User: The target is an ArnR1-like winged helix-turn-helix domain-containing protein from Nitrososphaerota, possibly just one domain of it.

Target sequence: MSEESIGDKFLRKLYEKTVKNGIESIDRDEIGNEIGMINMQMDNLIDELTSDGYIKKKGRTKIYLTDNGRKRAEF

Starting antibody Fv, numbered sequentially along each chain: VH: QVQLKQSDAELVKPGASVKISCKASGYTFTSYLLHWVKQKPEQGLDWIGYIDPSKGTTKYNEKFKDKVTLTADKSSSTASMHLNSLTSEDSAVYFCKRWDDGTDYWGQGTTLTVSS VL: DILMTQSHKFMSTSVGDRVSITCKASQDIRSWLAWYQQKPGRSPKVLIYSASSRATGVPDRFTGSGSGTDFTLTISNVQSEDLTDYFCQQTYGDTGTFGVGTKLELK

A model of the two together, with the target as the first chain:
Amino acid sequence: MSEESIGDKFLRKLYEKTVKNGIESIDRDEIGNEIGMINMQMDNLIDELTSDGYIKKKGRTKIYLTDNGRKRAEF
Amino acid sequence: QVQLKQSDAELVKPGASVKISCKASGYTFTSYLLHWVKQKPEQGLDWIGYIDPSKGTTKYNEKFKDKVTLTADKSSSTASMHLNSLTSEDSAVYFCKRWDDGTDYWGQGTTLTVSS
Amino acid sequence: DILMTQSHKFMSTSVGDRVSITCKASQDIRSWLAWYQQKPGRSPKVLIYSASSRATGVPDRFTGSGSGTDFTLTISNVQSEDLTDYFCQQTYGDTGTFGVGTKLELK
């Protein structure tokens, strides 16, 4: 198994804060600050994950997992 | 337990180069940015930059981009900072640090003294 | 670059008092702001992250507030061990810059 990247950790934290808690979406700043990302690095990661179909944006700063994103975060 | 152990103090001559290392243990090295910070005696903190160990990508404070090169070695869980063309202005304590879940972890600091 | 301004380099207070240390960003950084405490000869220690979230093990007398450009670290019931240096840091941009610091000292 490969070592967890910060992107993998981001998805895992998003899963923990939404799916596991019964919450639809969360402010991405909360995750980025918690795991020590720089905001610009986080923005680039979010664009990448959105393009790959793992997350979707809601409003200005909120995000949520797609079905595919949920499946990937569970690993 | 999480630990960042930095290399020993260095005494070097002007014009030389030096490598300061930061060995990580107790956590997944690739999952966290590793930041580097400079502090001169009785002065504030200067953010130098970070490295993303998973991708090897770096960002530098403009002030340091021609002075510093950051690298990371996944196999040894060690990050390194190379400083070139040393002058007395580079004499300082240098820290590596990371952050996780409401807690930060700092190395013990490496004192660099550039002889005048 | 995003400049972080701590307008008071020194502040005087008494044990038991309430003191507020301020930090201003040169642009909107939302809540990408942390506060650090540093005692002489020691590595810095985070007190507050995300502008208002208290770090693990930090006493509840330390409170962070603000968003956007104006941020405040408030220390209620100041203790003698609190008479030391405090720095703010932003990580909103592609840099992580610090304020110059505020030294809290005995009146």

All structures and binding outcomes here are computed, not measured.

The first variant is heavy Thr28Asp, at a CDR-H1 threonine that only grazes target Glu4. What happens?

Model: Computed binding goes down, so the starting design stays the parent. The aspartate also just grazes Glu4, and heavy His35 loses its packing on target Ile38. A negative charge may be unwelcome near the target's acidic Glu3 and Glu4, though no direct clash of charges appears.

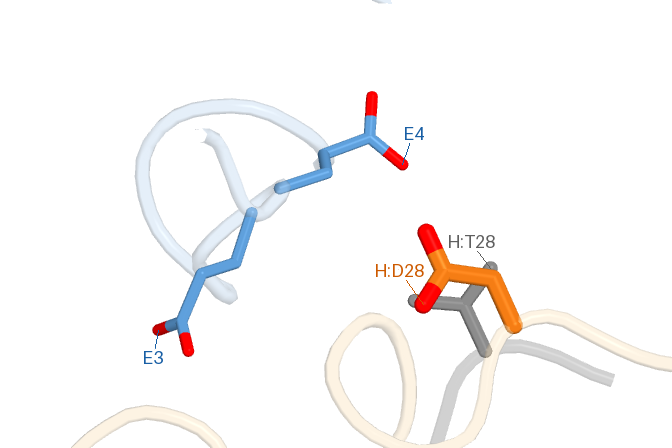
Heavy Thr28Asp beside target Glu3 and Glu4, with the old side chain in gray, the new one in orange and target residues in blue. Throughout, dashed lines are the polar contacts of just the one model drawn; the text counts only contacts that most of the models share.

User: Light Ser53, in CDR-L2, has no steady contact with the target. What does Ser53Lys do?

Model: It is predicted to boost binding, and this variant becomes the parent. The lysine brushes target Glu30 without forming a steady salt bridge. The gain may come from looser electrostatic attraction, since this target helix also carries Asp29 and Glu34.

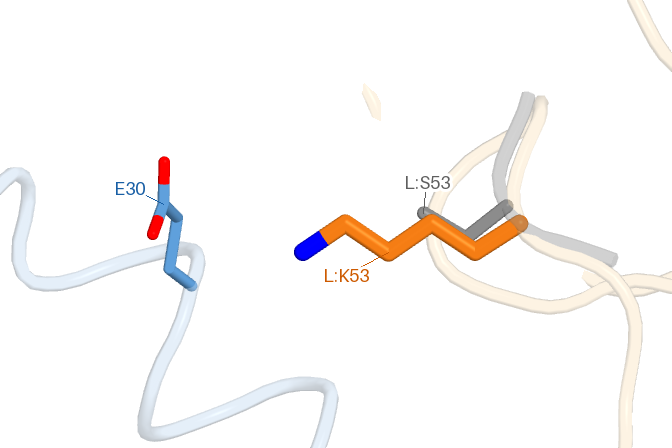
Light Ser53Lys with target Glu30.

User: How about light Ser31Asn? That CDR-L1 serine makes only faint contact with target Asn33.

Model: Computed binding stays about the same, and the edit is not kept. The asparagine does form a hydrogen bond to Asn33. Such a bond may merely replace those both side chains would make with water, leaving little net gain.

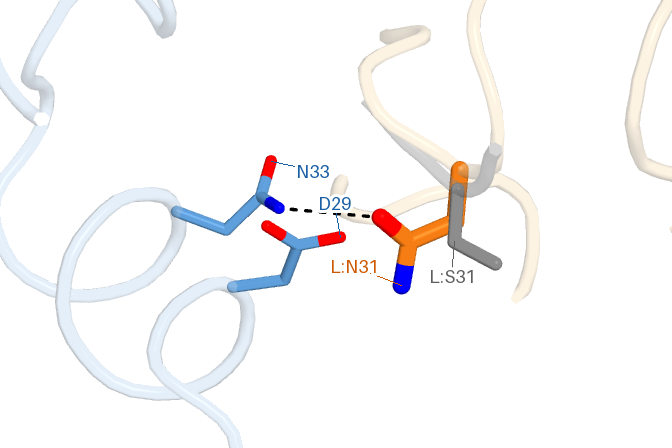
Light Ser31Asn with target Asp29 and Asn33.

User: In CDR-L3, light Tyr92 rests against target Asn39 and hydrogen-bonds to it through its own backbone. What comes of Tyr92Val?

Model: Computed binding goes down sharply, and the parent stands. The variant cannot be placed on the target with confidence, so its contacts are unknown. Valine is shorter and branches close to the backbone, so it may fail to replace the ring's packing or may distort the loop.

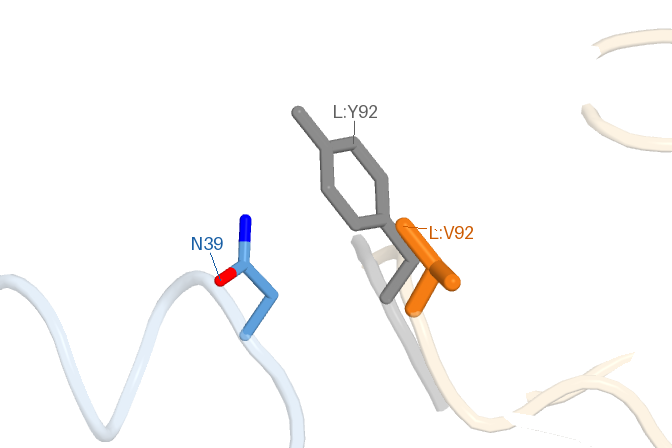
Light Tyr92Val with target Asn39.

User: Next door, light Gly93 lightly touches target Ile38, Asn39 and Met40. What about Gly93Pro?

Model: This edit is predicted to diminish binding greatly and is dropped. Again, no reliable bound arrangement emerges. Proline restricts the backbone and has no amide hydrogen to donate, and either property could stop CDR-L3 from lying along this stretch of the target.

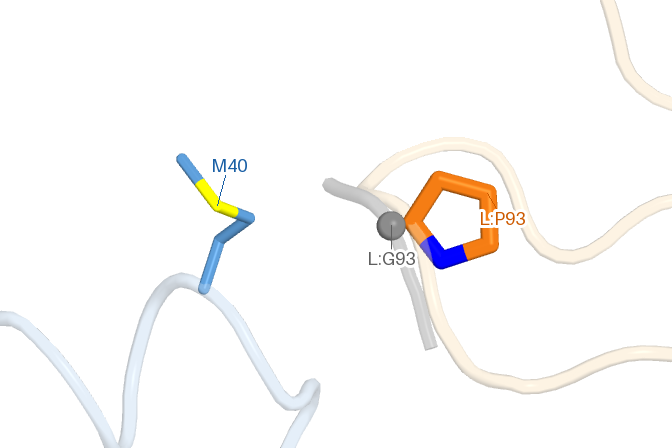
Light Gly93Pro laid onto the parent's pose, with target Met40.

User: Heavy Tyr32, in CDR-H1, packs against target Lys9 and forms a hydrogen bond with it. How does Tyr32Ser fare?

Model: Computed binding goes up, making this the new parent, with light Lys53 carried along. Serine keeps a hydrogen bond to Lys9. Heavy Asp100 now packs against that lysine, and heavy Ser31 against target Glu4, although the positive heavy Arg98 also ends up near Lys9. Removing the ring probably lets the neighbors settle closer while a hydroxyl still serves the lysine.

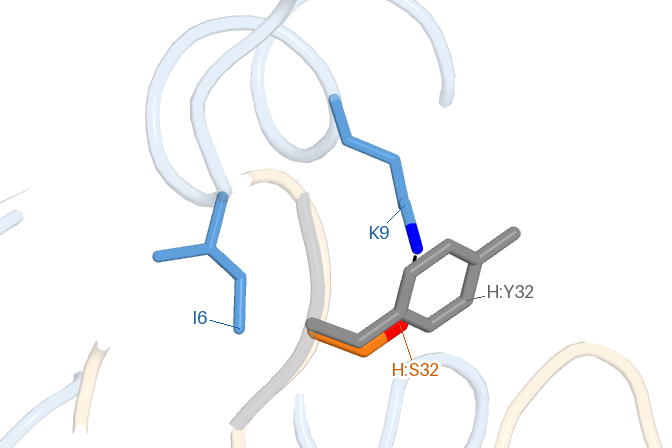
Heavy Tyr32Ser with target Ile6 and Lys9.

User: In CDR-H3, heavy Asp101 forms a salt bridge with target Lys13. It also shares a backbone hydrogen bond with target Glu34, whose like charge lies close by. What does Asp101Tyr do?

Model: Predicted binding is essentially unchanged, so aspartate stays. Tyrosine keeps the backbone bond, packs against Lys13 and Glu34, and hydrogen-bonds to target Arg12. The salt bridge and the repulsion both disappear. Elsewhere, heavy Asp100 stops packing on target Lys9, and light Arg30 and Tyr92 lose their hydrogen bonds to target Asn39. The gains and losses seem to cancel.

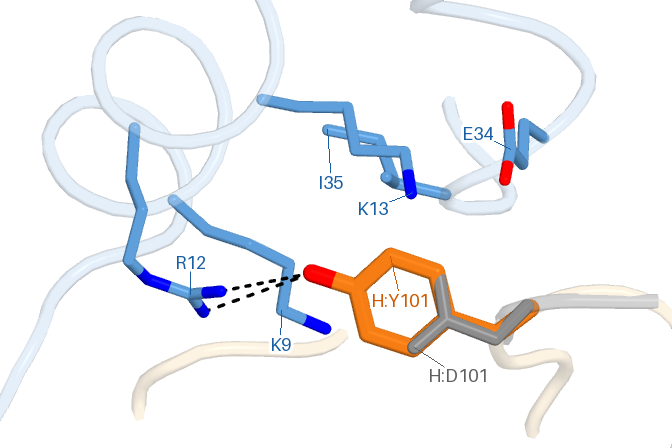
Heavy Asp101Tyr with target Lys9, Arg12, Lys13, Glu34 and Ile35.

User: Heavy Trp99, in the same loop, lies against target Glu34, Ile35 and Gly36 and hydrogen-bonds to the backbone of Asn33 and Glu34. What is the result of Trp99Phe?

Model: The edit is predicted to boost binding, and it joins light Lys53 and heavy Ser32 in the parent. Phenylalanine packs on Glu34 and Gly36 but gives up the hydrogen bonding and the Ile35 contact. These losses do not explain a gain. Possibly a smaller hydrophobic side chain fits more easily against the end of this target helix.

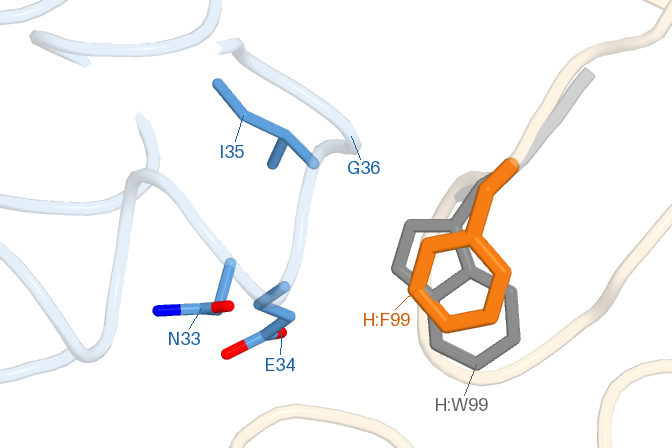
Heavy Trp99Phe with target Asn33, Glu34, Ile35 and Gly36.

User: And heavy Ser54Asp, where the CDR-H2 serine sits against target Ser5?

Model: There is no real shift in computed binding, and the parent is retained. The aspartate only skims Ser5, which suggests that the serine's packing contributes little and that a negative charge is tolerated here.

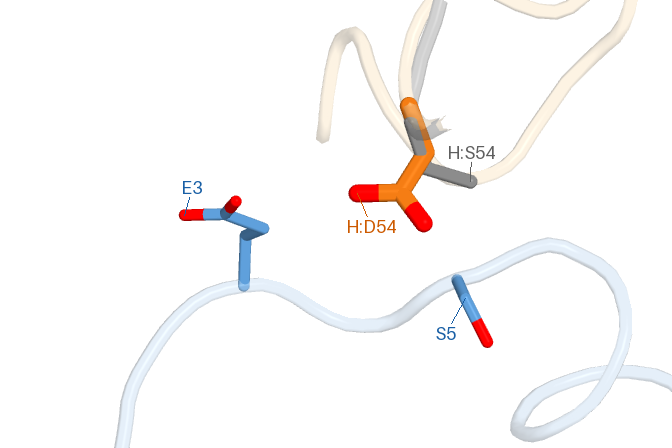
Heavy Ser54Asp with target Glu3 and Ser5.

User: Light Trp32, in CDR-L1, hydrogen-bonds to target Asp29 and packs against Asp29, Gly32, Asn33, Ile38, Asn39 and Met42. What happens with Trp32Met?

Model: The swap is predicted to diminish binding, so tryptophan stays. Methionine still reaches Asp29, Asn33 and Asn39, but loses the hydrogen bond and the contacts with Gly32, Ile38 and Met42. Light Gly93 also loses a backbone hydrogen bond it makes with target Met40 in the parent. Light Ser50 trades packing on Asn33 for a hydrogen bond, and heavy Ser31 gains one to target Lys9, but these evidently do not compensate. A thin, flexible chain probably cannot cover the surface that the broad indole ring does.

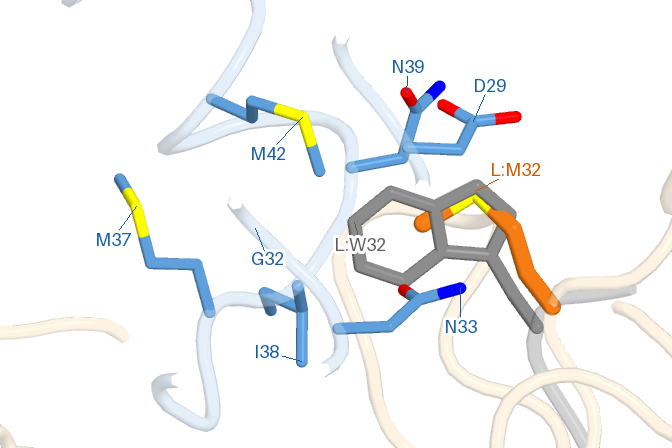
Light Trp32Met with target Asp29, Gly32, Asn33, Met37, Ile38, Asn39 and Met42.

User: Back at light Gly93, with that backbone bond to target Met40, what does Gly93Phe give?

Model: Computed binding holds about level, and the edit is left out. Phenylalanine makes only glancing contact with target Ile38 and Met40, and the backbone bond is gone. So are light Tyr92's bond to target Asn39 and heavy Leu33's packing on target Gln41. Since a large side chain is tolerated, proline's trouble here more likely comes from its backbone constraints than from bulk.

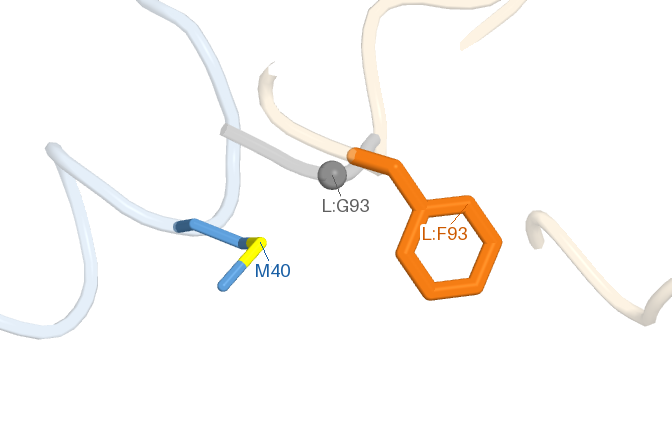
Light Gly93Phe with target Met40.

User: Light Thr91, also in CDR-L3, packs on target Ile38 and pairs its backbone with that of Asn39. What about Thr91Met?

Model: It makes little difference to predicted binding, so threonine remains. Methionine preserves both interactions, while light Arg30 and Tyr92 lose their hydrogen bonds to Asn39. The longer side chain finds no new partner, and the backbone bond apparently works with either residue.

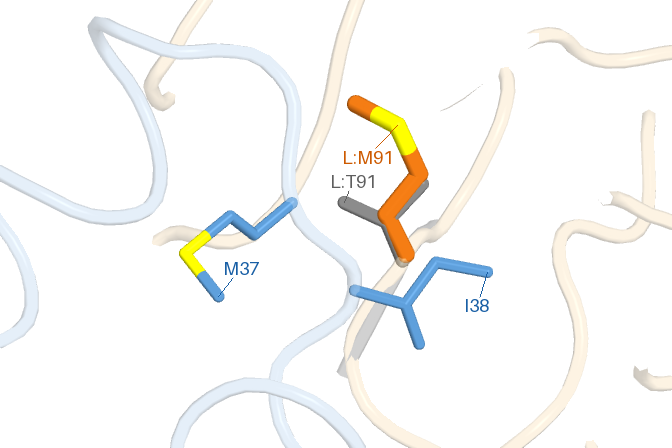
Light Thr91Met with target Met37 and Ile38.

User: In CDR-L2, light Ser50 lies against target Asn33. How does Ser50Thr compare?

Model: It comes out about even with the parent in computed binding and is not adopted. Threonine packs on Asn33 too, while the neighboring framework residue, light Tyr49, loses its contact there. The added methyl group may just redistribute the packing.

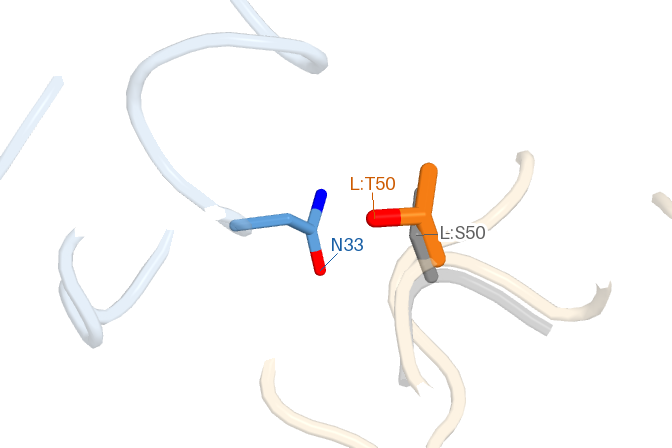
Light Ser50Thr with target Asn33.

User: Light Ser52, in the same loop, makes no lasting contact with the target. What does Ser52Thr do?

Model: Computed binding hardly moves, and serine stays. Threonine has no steady contact either, so this conservative edit probably lies too far from the target to matter.

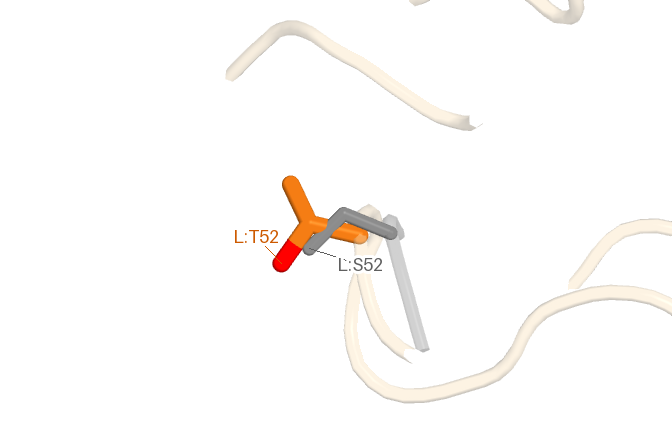
Light Ser52Thr, with no target residue close enough to be drawn.

User: Heavy Phe99 packs on target Glu34 and Gly36. What comes of Phe99Leu?

Model: Predicted binding is much the same, and the parent keeps phenylalanine. Leucine packs on Glu34, Ile35 and Gly36, and heavy Gly102 gains a backbone hydrogen bond with Glu34. The position appears to need no aromatic ring, which fits the idea that a hydrophobic side chain smaller than tryptophan suits it.

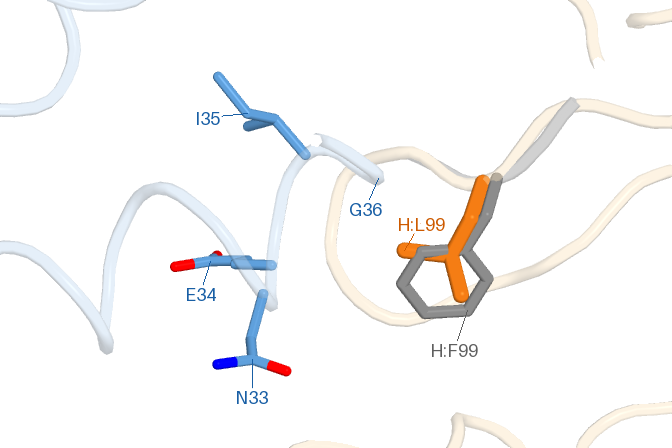
Heavy Phe99Leu with target Asn33, Glu34, Ile35 and Gly36.

User: Which design is best overall?

Model: It is the parent carrying light Ser53Lys, heavy Tyr32Ser and heavy Trp99Phe. Its computed binding is far above that of the starting design, and its interface is predicted with confidence.

Final sequences: VH: QVQLKQSDAELVKPGASVKISCKASGYTFTSSLLHWVKQKPEQGLDWIGYIDPSKGTTKYNEKFKDKVTLTADKSSSTASMHLNSLTSEDSAVYFCKRFDDGTDYWGQGTTLTVSS VL: DILMTQSHKFMSTSVGDRVSITCKASQDIRSWLAWYQQKPGRSPKVLIYSASKRATGVPDRFTGSGSGTDFTLTISNVQSEDLTDYFCQQTYGDTGTFGVGTKLELK

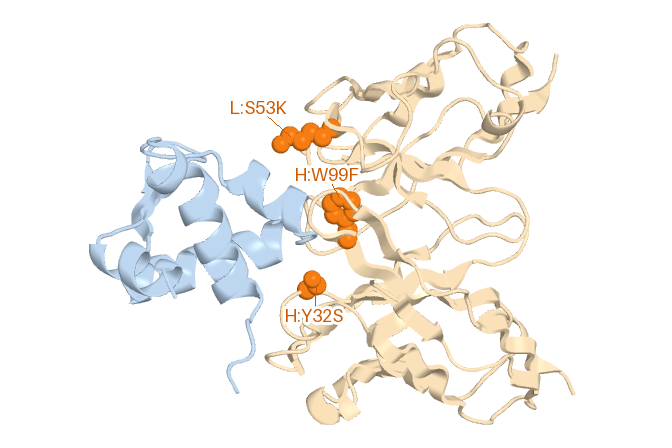
The whole final complex, with the target in pale blue, the binder in pale orange and the side chains that differ from the start as orange spheres.

User: What does this target want from a binder?

Model: The predictions favor a light chain that covers the target from Asp29 to Met42. That means a broad ring that can donate a hydrogen bond at light Trp32, tyrosine at light 92 against target Asn39, and a CDR-L3 backbone free to follow Asn39 and Met40. A positive side chain at light 53, near target Glu30, is also favored.

On the heavy chain, they favor a small hydroxyl side chain at 32 for target Lys9, and a medium-sized hydrophobic one, phenylalanine or leucine, at 99 against target Glu34 and Gly36. Heavy Asp100 and Asp101 pair with target Lys9 and Lys13, though tyrosine does about as well at 101. Heavy Leu33, His35 and Tyr50 pack around target Ile38 and Gln41, but no variant tests them.

The edits to avoid are valine at light 92 and proline at light 93 above all, then methionine at light 32 and aspartate at heavy 28. Extra contacts alone are a poor guide, since a new hydrogen bond can leave predicted binding unchanged and a smaller side chain can raise it.